# Mutating a minibinder against a Clostridium DUF5678 protein

The target was a DUF5678 domain-containing protein from Clostridium, possibly just one domain of it.

Target sequence: MLWNEVRKTYPNKWIVFDSLKQHEEDNKLIIEDVAIIEVFDDINDAFKCYRMLHRKDKTRELSFGNTKEELLVYENERIGLIR

The binding site spanned a helix running through target Ile43, Asn44, Phe47, Tyr50, Arg51, His54 and Arg55, along with strands carrying Trp14, Phe64 and Val73 to Glu75. The binder was a largely helical protein of 94 residues.

Starting binder: SLSFYPRSITGKLPPEVARLLRNAYSEYIAVLDFDEEEGDGEAGRLLRRAEASLSTIFSLIQKDVVTDEDKEKIREAAREAIEAIRELRRLRAQ

In silico complex, binder last:
């Protein structure tokens, strides 16, 4: 589901999703197309959902974000790994 | 790939508070793989404390108006989360 379509369907929601299509621009990741896993009103429900799914399958590259963002942008930084 | 995190979390915060939250979140994600959540020991309690601190922060950042008092609470909770995770890592290094 394309991001602009997601925003129209689920305005001002927190979503947990898999990225289907993305591109890099200036060391940022721009999400273009998503598989929606679940939609929430509250960020803490999305956070709980994310934690539960990550524990079940640590290889799954899940994300969560708010549909208020015109562009779903992620900073390209490694989490917890320096070496 | 897991090095990315959304701007939606930090967009309303002063830069130094946003940096603390990013550090707390990143520290938490790095230890999430250890499955300590259901433990009855000190490690399980520390993990749950970090999660509670992050949840408090998220409740505050999703308000329509994030006050200066709220920003101070976010700063404190971020430090608490980081401390809990560092103590958890220390226990696991034993």
């Amino acid at each position: 589901m394309l991001w602009n379509e997601v925003r129209k369907t689920y305005p001002n929601k927190w979503i947990v999703f898999d990225s289907l299509k993305q591109h890099e621009e200036d060391n940022k990741l721009i999400i273009e197309d998503v598989a929606i896993i679940e939609v929430f009103d509250d960020i803490n429900d999305a956070f709980k959902c994310y934690r539960m799914l990550h524990r079940k399958d640590k290889t799954r590259e899940l994300s969560f974000g708010n549909t208020k963002e015109e562009l779903l942008v992620y900073e390209n930084e490694r989490i917890g790994l320096i070496r | 790939s897991l090095s990315f995190y959304p701007r939606s979390i930090t967009g309303k915060l002063p830069p130094e508070v946003a940096r603390l939250l990013r550090n707390a979140y990143s520290e938490y994600i790095a230890v999430l793989d250890f499955d300590e959540e259901e433990g009855d020991g000190e490690a399980g309690r520390l993990l749950r404390r970090a999660e509670a601190s992050l949840s408090t922060i998220f409740s505050l950042i999703q308000k329509d108006v994030v006050t200066d008092e709220d920003k101070e609470k976010i700063r404190e909770a971020a430090r608490e989360a980081i401390e809990a995770i560092r103590e958890l890592r220390r226990l696991r290094a034993q």

All structures and outcomes here came from a prediction model, not from measurement, and real binding may differ. Each step was compared with the parent, the best design up to that point.

## Step 1: E51Q/Q62H

E51Q/Q62H was predicted to destabilize the complex severely. In the binder's third helix, Glu51 had formed salt bridges with target Arg51 and Arg55, whereas neutral Gln51 only rested against Arg51. Gln62 had hydrogen-bonded to target Asp42 and the Ile43 backbone, but His62 met Trp14 and Asn66 instead as the binder shifted. Either loss could have mattered.

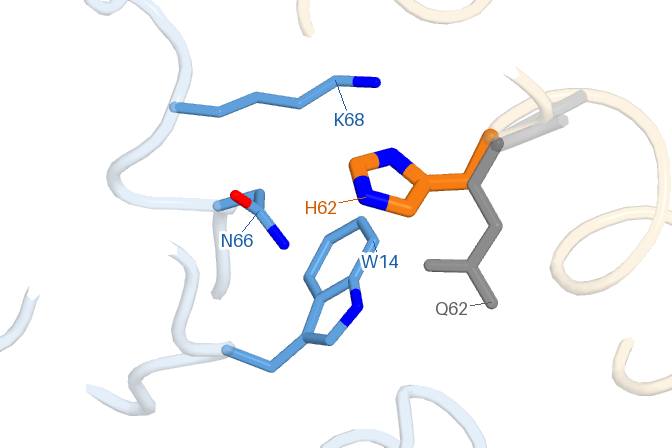
Q62H near target Trp14, Asn66 and Lys68, with the old binder overlaid on the new pose (old side chain gray, new one orange, target residues blue). Here and below, any dashes link polar atoms that lie close in one sampled model; the description keeps to bonds found in a majority of the models.

## Step 2: L2A/L32N/F58Y/I61V

The predicted effect of L2A/L32N/F58Y/I61V was negative. Binder loop residue Leu32 had lain against target His54 and Arg55, which the polar Asn32 only grazed, a plausible cost. Binder Tyr58 kept target Ile43 and Phe47 and added Phe64, while binder positions 2 and 61 had little contact to lose.

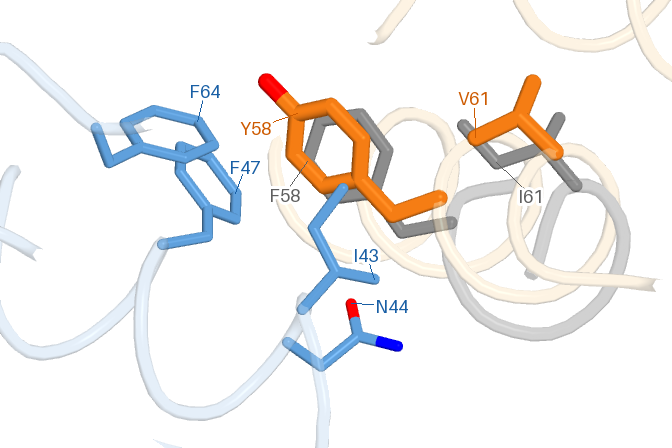
F58Y and I61V beside target Ile43, Asn44, Phe47 and Phe64.

## Step 3: P6E/S8L/Y28W/I29P

With P6E/S8L/Y28W/I29P, the binder was far less likely to bind, by the model. No reliable pose emerged, so the new contacts were unknown. Binder Pro6 had touched target Tyr74, Ser8 had touched Trp14, Tyr28 had met Phe47 and Arg51, and Ile29 had met Tyr50. Proline lacks the backbone NH that a helix needs, so I29P may have distorted the second helix.

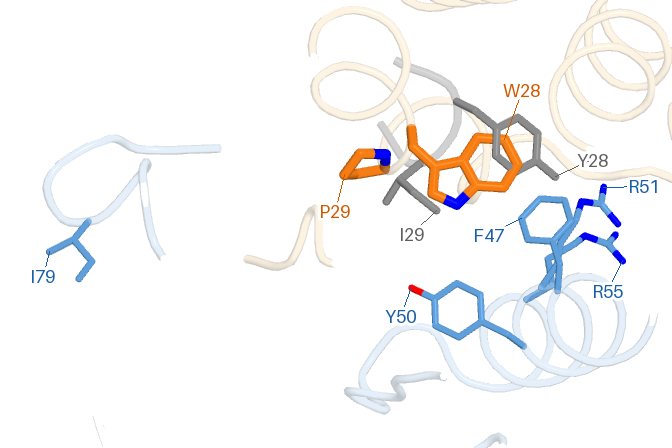
Y28W and I29P with target Phe47, Tyr50, Arg51 and Arg55.

## Step 4: P6R/L32F

P6R/L32F left predicted binding about the same. Binder Arg6 only brushed target Tyr74, where proline had sat closely. Binder Phe32 reached target Tyr50, Arg51 and His54, but the pose moved, separating binder Tyr28 from Arg51 and binder Ile29 from Tyr50. The gains and losses may have cancelled.

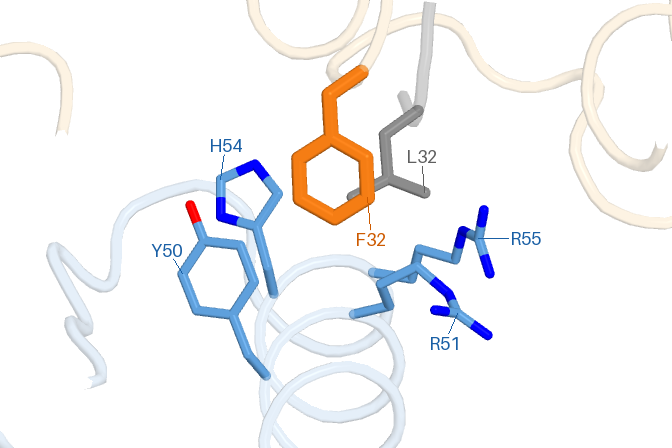
L32F among target Tyr50, Arg51, His54 and Arg55.

## Step 5: R7Y/E37G/S55N/Q62L

R7Y/E37G/S55N/Q62L was predicted to diminish binding. Binder Tyr7 stayed against target Val73 without arginine's salt bridge to Glu75, and binder Gly37 gave up the bridge to Arg55. Binder Asn55 lost serine's hydrogen bonds to target Asn44, and binder Leu62 had no polar group to offer Asp42 or the Ile43 backbone. The combined loss of polar contacts was a likely cause.

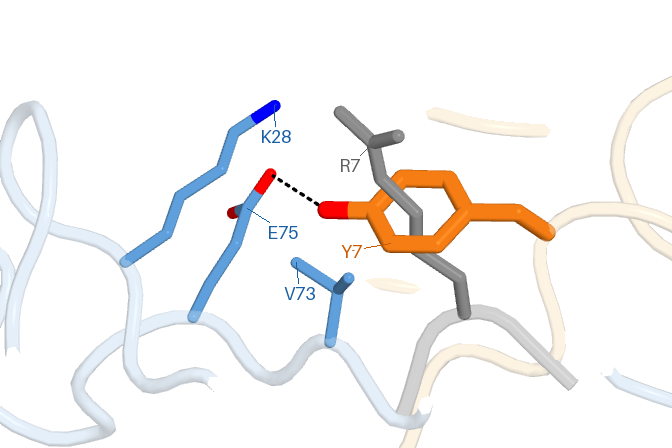
R7Y beside target Lys28, Val73 and Glu75.

## Step 6: L2I/S55Q

For L2I/S55Q, the predicted effect was neutral. Binder residue 2 went from skimming target His54 to lying against Leu29 and Tyr74. Binder Gln55 retained a backbone hydrogen bond with target Asn44 and reached Phe47, perhaps making up for serine's other bond to Asn44.

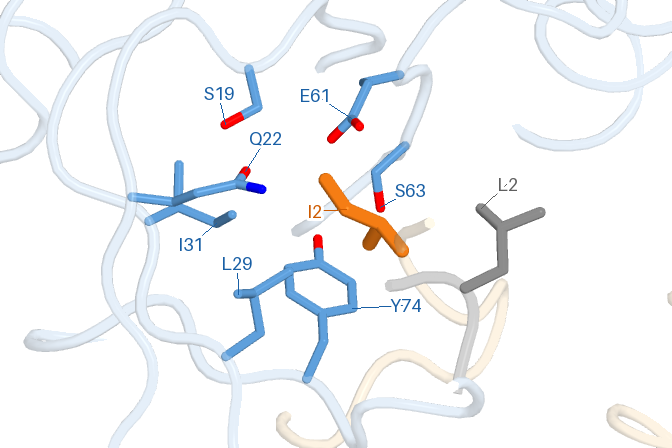
L2I near target Leu29, Ile31 and Tyr74, with the old binder overlaid on the new pose.

## Step 7: S8A/Y25A/L32A/F58S

The S8A/Y25A/L32A/F58S variant was predicted to bind much more weakly. Every side chain shrank, and the binder shifted. Its Ala8 left target Trp14 and Asn66, Ala32 lost leucine's contact with His54, and Ser58 left Phe47 while hydrogen-bonding to Trp14. Binder Ala25 still touched target Phe64 and now Phe47, but such small side chains probably buried too little nonpolar surface.

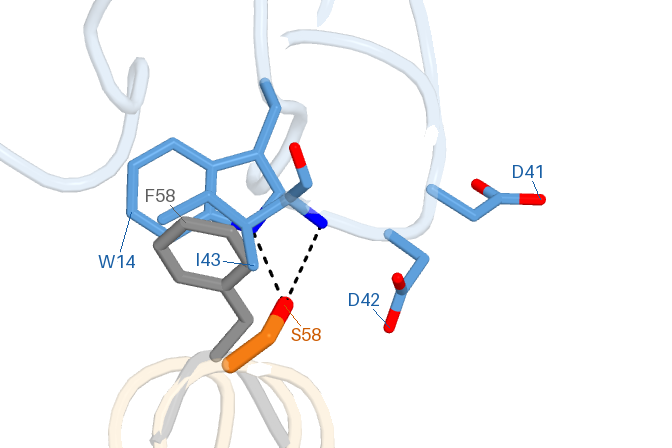
F58S near target Trp14, Asp42 and Ile43, with the old binder overlaid on the new pose.

## Step 8: I9M/D33Y

I9M/D33Y was predicted neither to boost nor to diminish binding. Binder Met9 touched target Phe64 as isoleucine had. Binder Tyr33 exchanged aspartate's hydrogen bond to target His54 for ring contact, and neighboring Leu32 gained a backbone hydrogen bond to that histidine, apparently an even trade.

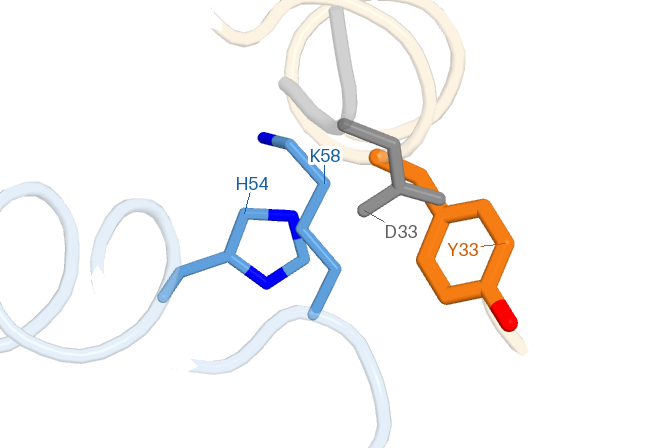
D33Y beside target His54 and Lys58, with the old binder overlaid on the new pose.

## Step 9: S1Q/P6E/S26F/F58L

By the model, S1Q/P6E/S26F/F58L made the design less likely to bind. Binder Gln1 remained by target Glu61, and binder residue 26 switched from Ile79 to Glu77. Binder Glu6 lost proline's close fit to target Tyr74 and brought a negative charge near Glu69. Binder Leu58 kept target Ile43 and Phe47 with a smaller, nonaromatic surface. The contacts singled out no cause.

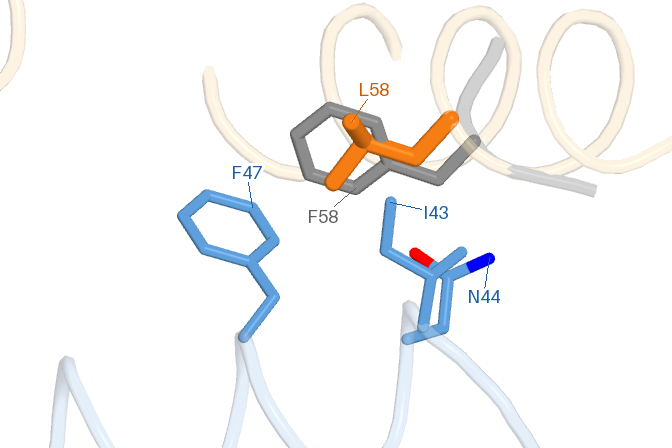
F58L against target Ile43, Asn44 and Phe47.

## Step 10: E27D/L32M

E27D/L32M was predicted to stabilize the complex and became the parent. Binder Met32 lay along target Tyr50, Arg51 and His54 and made a backbone hydrogen bond with Arg55, which also gained a bond from binder Tyr28. Flexible methionine may have fitted here without the displacement seen in the phenylalanine variant. Binder residue 27 had no lasting target contact either way, making L32M the likelier contributor, though it was not tested alone.

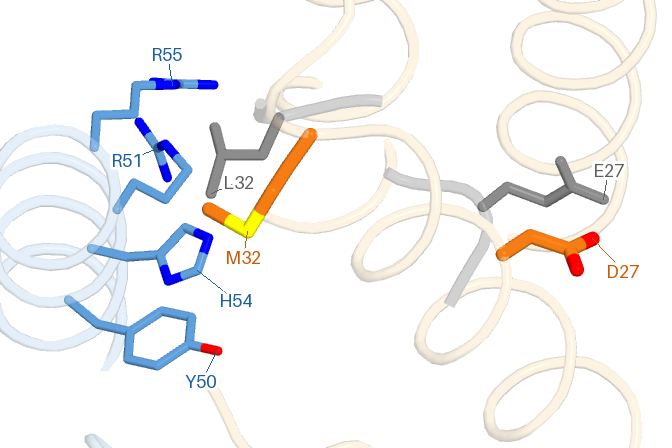
L32M and E27D with target Tyr50, Arg51, His54 and Arg55.

## Step 11: Y5L/Y25W

The predicted effect of Y5L/Y25W was positive, and both mutations were kept. In the binder's second helix, Tyr25 had touched only target Phe64, while the larger Trp25 spanned Phe47, Tyr50 and Phe64. Binder Leu5 gave up tyrosine's hydrogen bonds to target Glu75, and binder Tyr28 lost contact with Arg51 and Arg55. Broader coverage of the aromatic patch plausibly outweighed those losses.

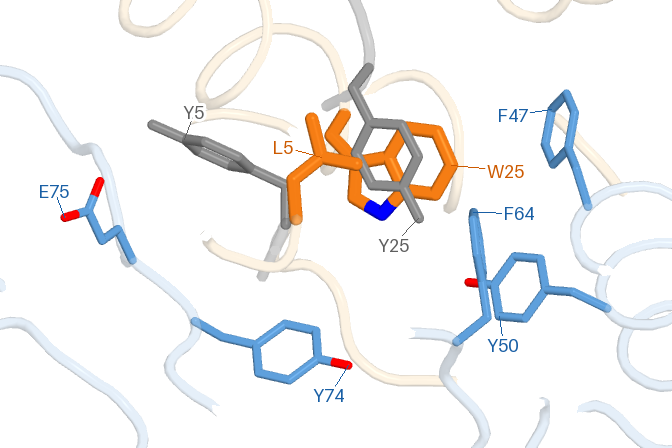
Y25W and Y5L with target Phe47, Tyr50, Phe64, Tyr74 and Glu75.

## Step 12: R7Y/I9L/N23K/E51I

R7Y/I9L/N23K/E51I was predicted to bind more tightly and replaced the parent. Binder Tyr7 kept a backbone hydrogen bond with target Val73, losing both the Glu75 salt bridge and a like-charge approach to Lys28. Binder Leu9 retained target Trp14 but left Ile43 and Phe64, and binder residue 23 left Glu77.

Binder Ile51 gave up its salt bridges but still lay against target Arg51, which binder Tyr28 also regained. Arginine's hydrocarbon stem can suit nonpolar neighbors, though the contacts did not clearly explain the gain. The bridges looked dispensable, casting more suspicion on Q62H in step 1.

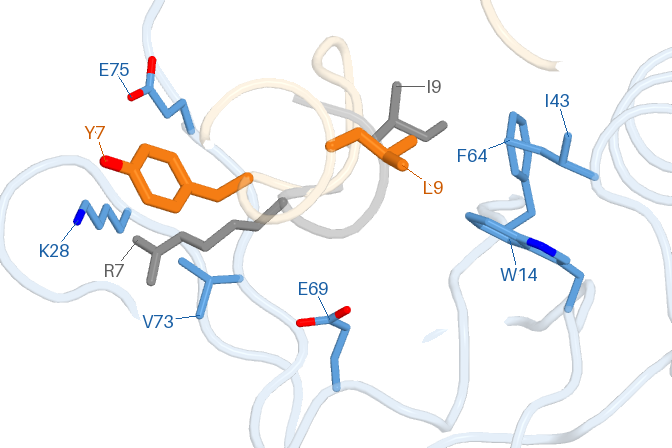
R7Y and I9L with target Trp14, Lys28, Phe64, Val73 and Glu75.

## Step 13: S1Y/K12Y

S1Y/K12Y was predicted to destabilize the complex. Binder Tyr1 touched target Glu61 without serine's backbone hydrogen bond, and binder Phe4 lost Glu77. Binder Tyr12 removed a positive charge near target Lys68 but found no partner. A disturbed N-terminal loop was one possible explanation.

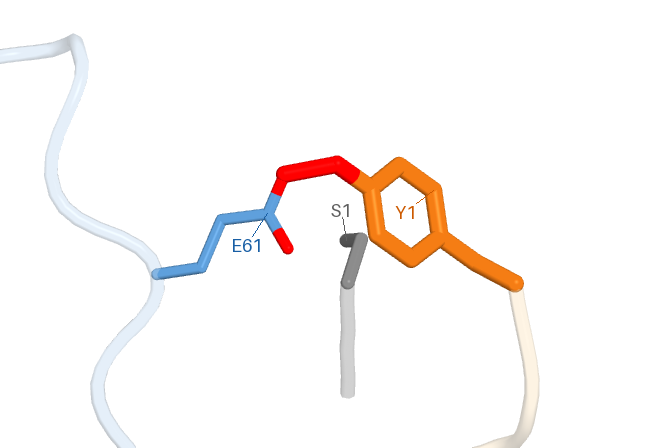
S1Y beside target Glu61, with the old binder overlaid on the new pose.

## Step 14: Y7R/L91I

Predicted binding was essentially unchanged by Y7R/L91I. Binder Arg7 restored both the salt bridge to target Glu75 and the likely repulsion from Lys28, which may have offset each other. Binder residue 91 stayed off the interface, so R7Y probably had not driven the gain in step 12.

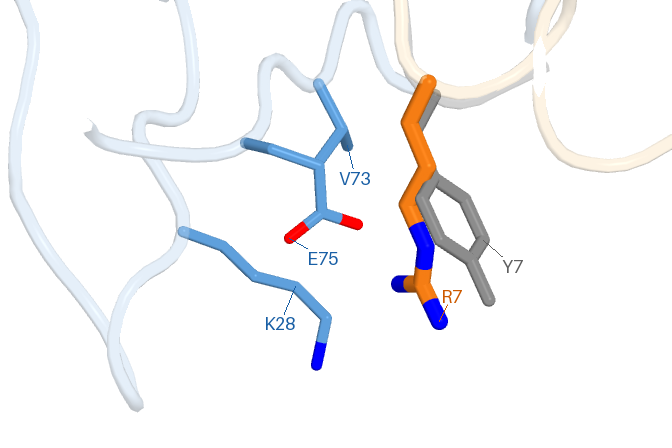
Y7R with target Lys28, Val73 and Glu75.

## Step 15: Y7F/K12N

The Y7F/K12N variant was about as likely to bind as the parent, by the model. Binder Phe7 lost contact with target Glu75 but preserved the backbone bond to Val73, suggesting that the tyrosine hydroxyl was unnecessary. Binder Asn12 removed the charge near target Lys68 to no evident benefit.

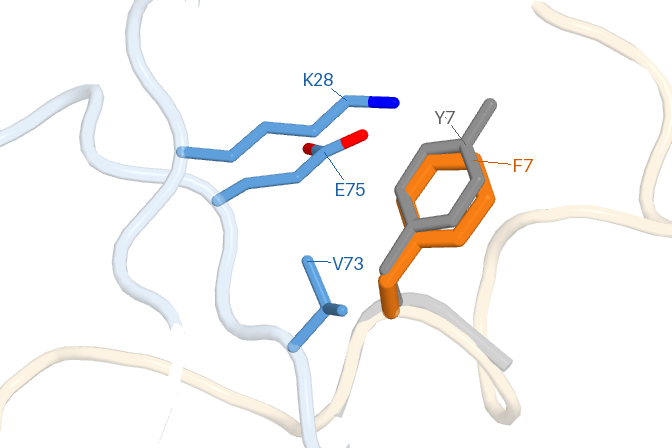
Y7F with target Lys28, Val73 and Glu75.

## Step 16: D35F/F58W

D35F/F58W had no appreciable predicted effect. Binder Phe35 lost aspartate's salt bridge to target Arg55 and made no lasting contact. Binder Trp58 kept target Ile43, Phe47 and Phe64 and added Asn44, so the larger ring seemed to fit and may have compensated.

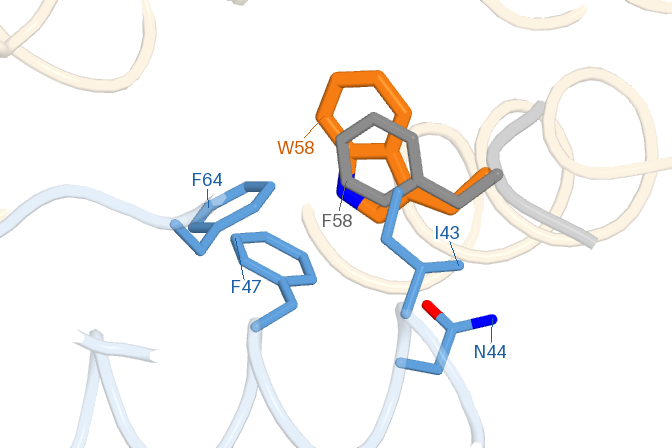
F58W against target Ile43, Asn44, Phe47 and Phe64.

## The overall best design

The best design came from step 12 and carried Y5L/R7Y/I9L/N23K/Y25W/E27D/L32M/E51I. It was predicted to bind much more tightly than the starting binder, and the model was confident in its interface.

Final binder: SLSFLPYSLTGKLPPEVARLLRKAWSDYIAVMDFDEEEGDGEAGRLLRRAIASLSTIFSLIQKDVVTDEDKEKIREAAREAIEAIRELRRLRAQ

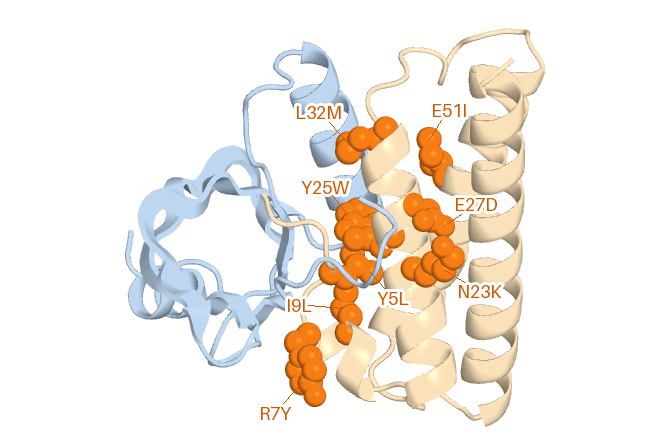
The whole final complex, with the target pale blue, the binder pale orange and side chains that differ from the start as orange spheres.

## What this target wants

The predictions favored generous nonpolar coverage of target Ile43, Phe47, Tyr50 and Phe64, supplied by binder Trp25, Tyr28, Ile29, Leu54 and Phe58. Methionine at binder position 32 suited target Tyr50 and His54. At position 58, tryptophan was tolerated, while serine, leucine and tyrosine appeared only in variants predicted to be weaker.

Around that core, the model favored keeping binder Gln62 bonded to target Asp42 and Ile43, and small polar residues at 55 and 59 facing Asn44. Binder position 7 accepted arginine, tyrosine or phenylalanine with the backbone bond to Val73 intact, and position 51 did not need a charge.

Because the mutations came in groups, the warnings remained inferences. The predictions argued against shrinking the core side chains, putting a small or polar residue at 32, replacing Gln62, or introducing proline into the second helix.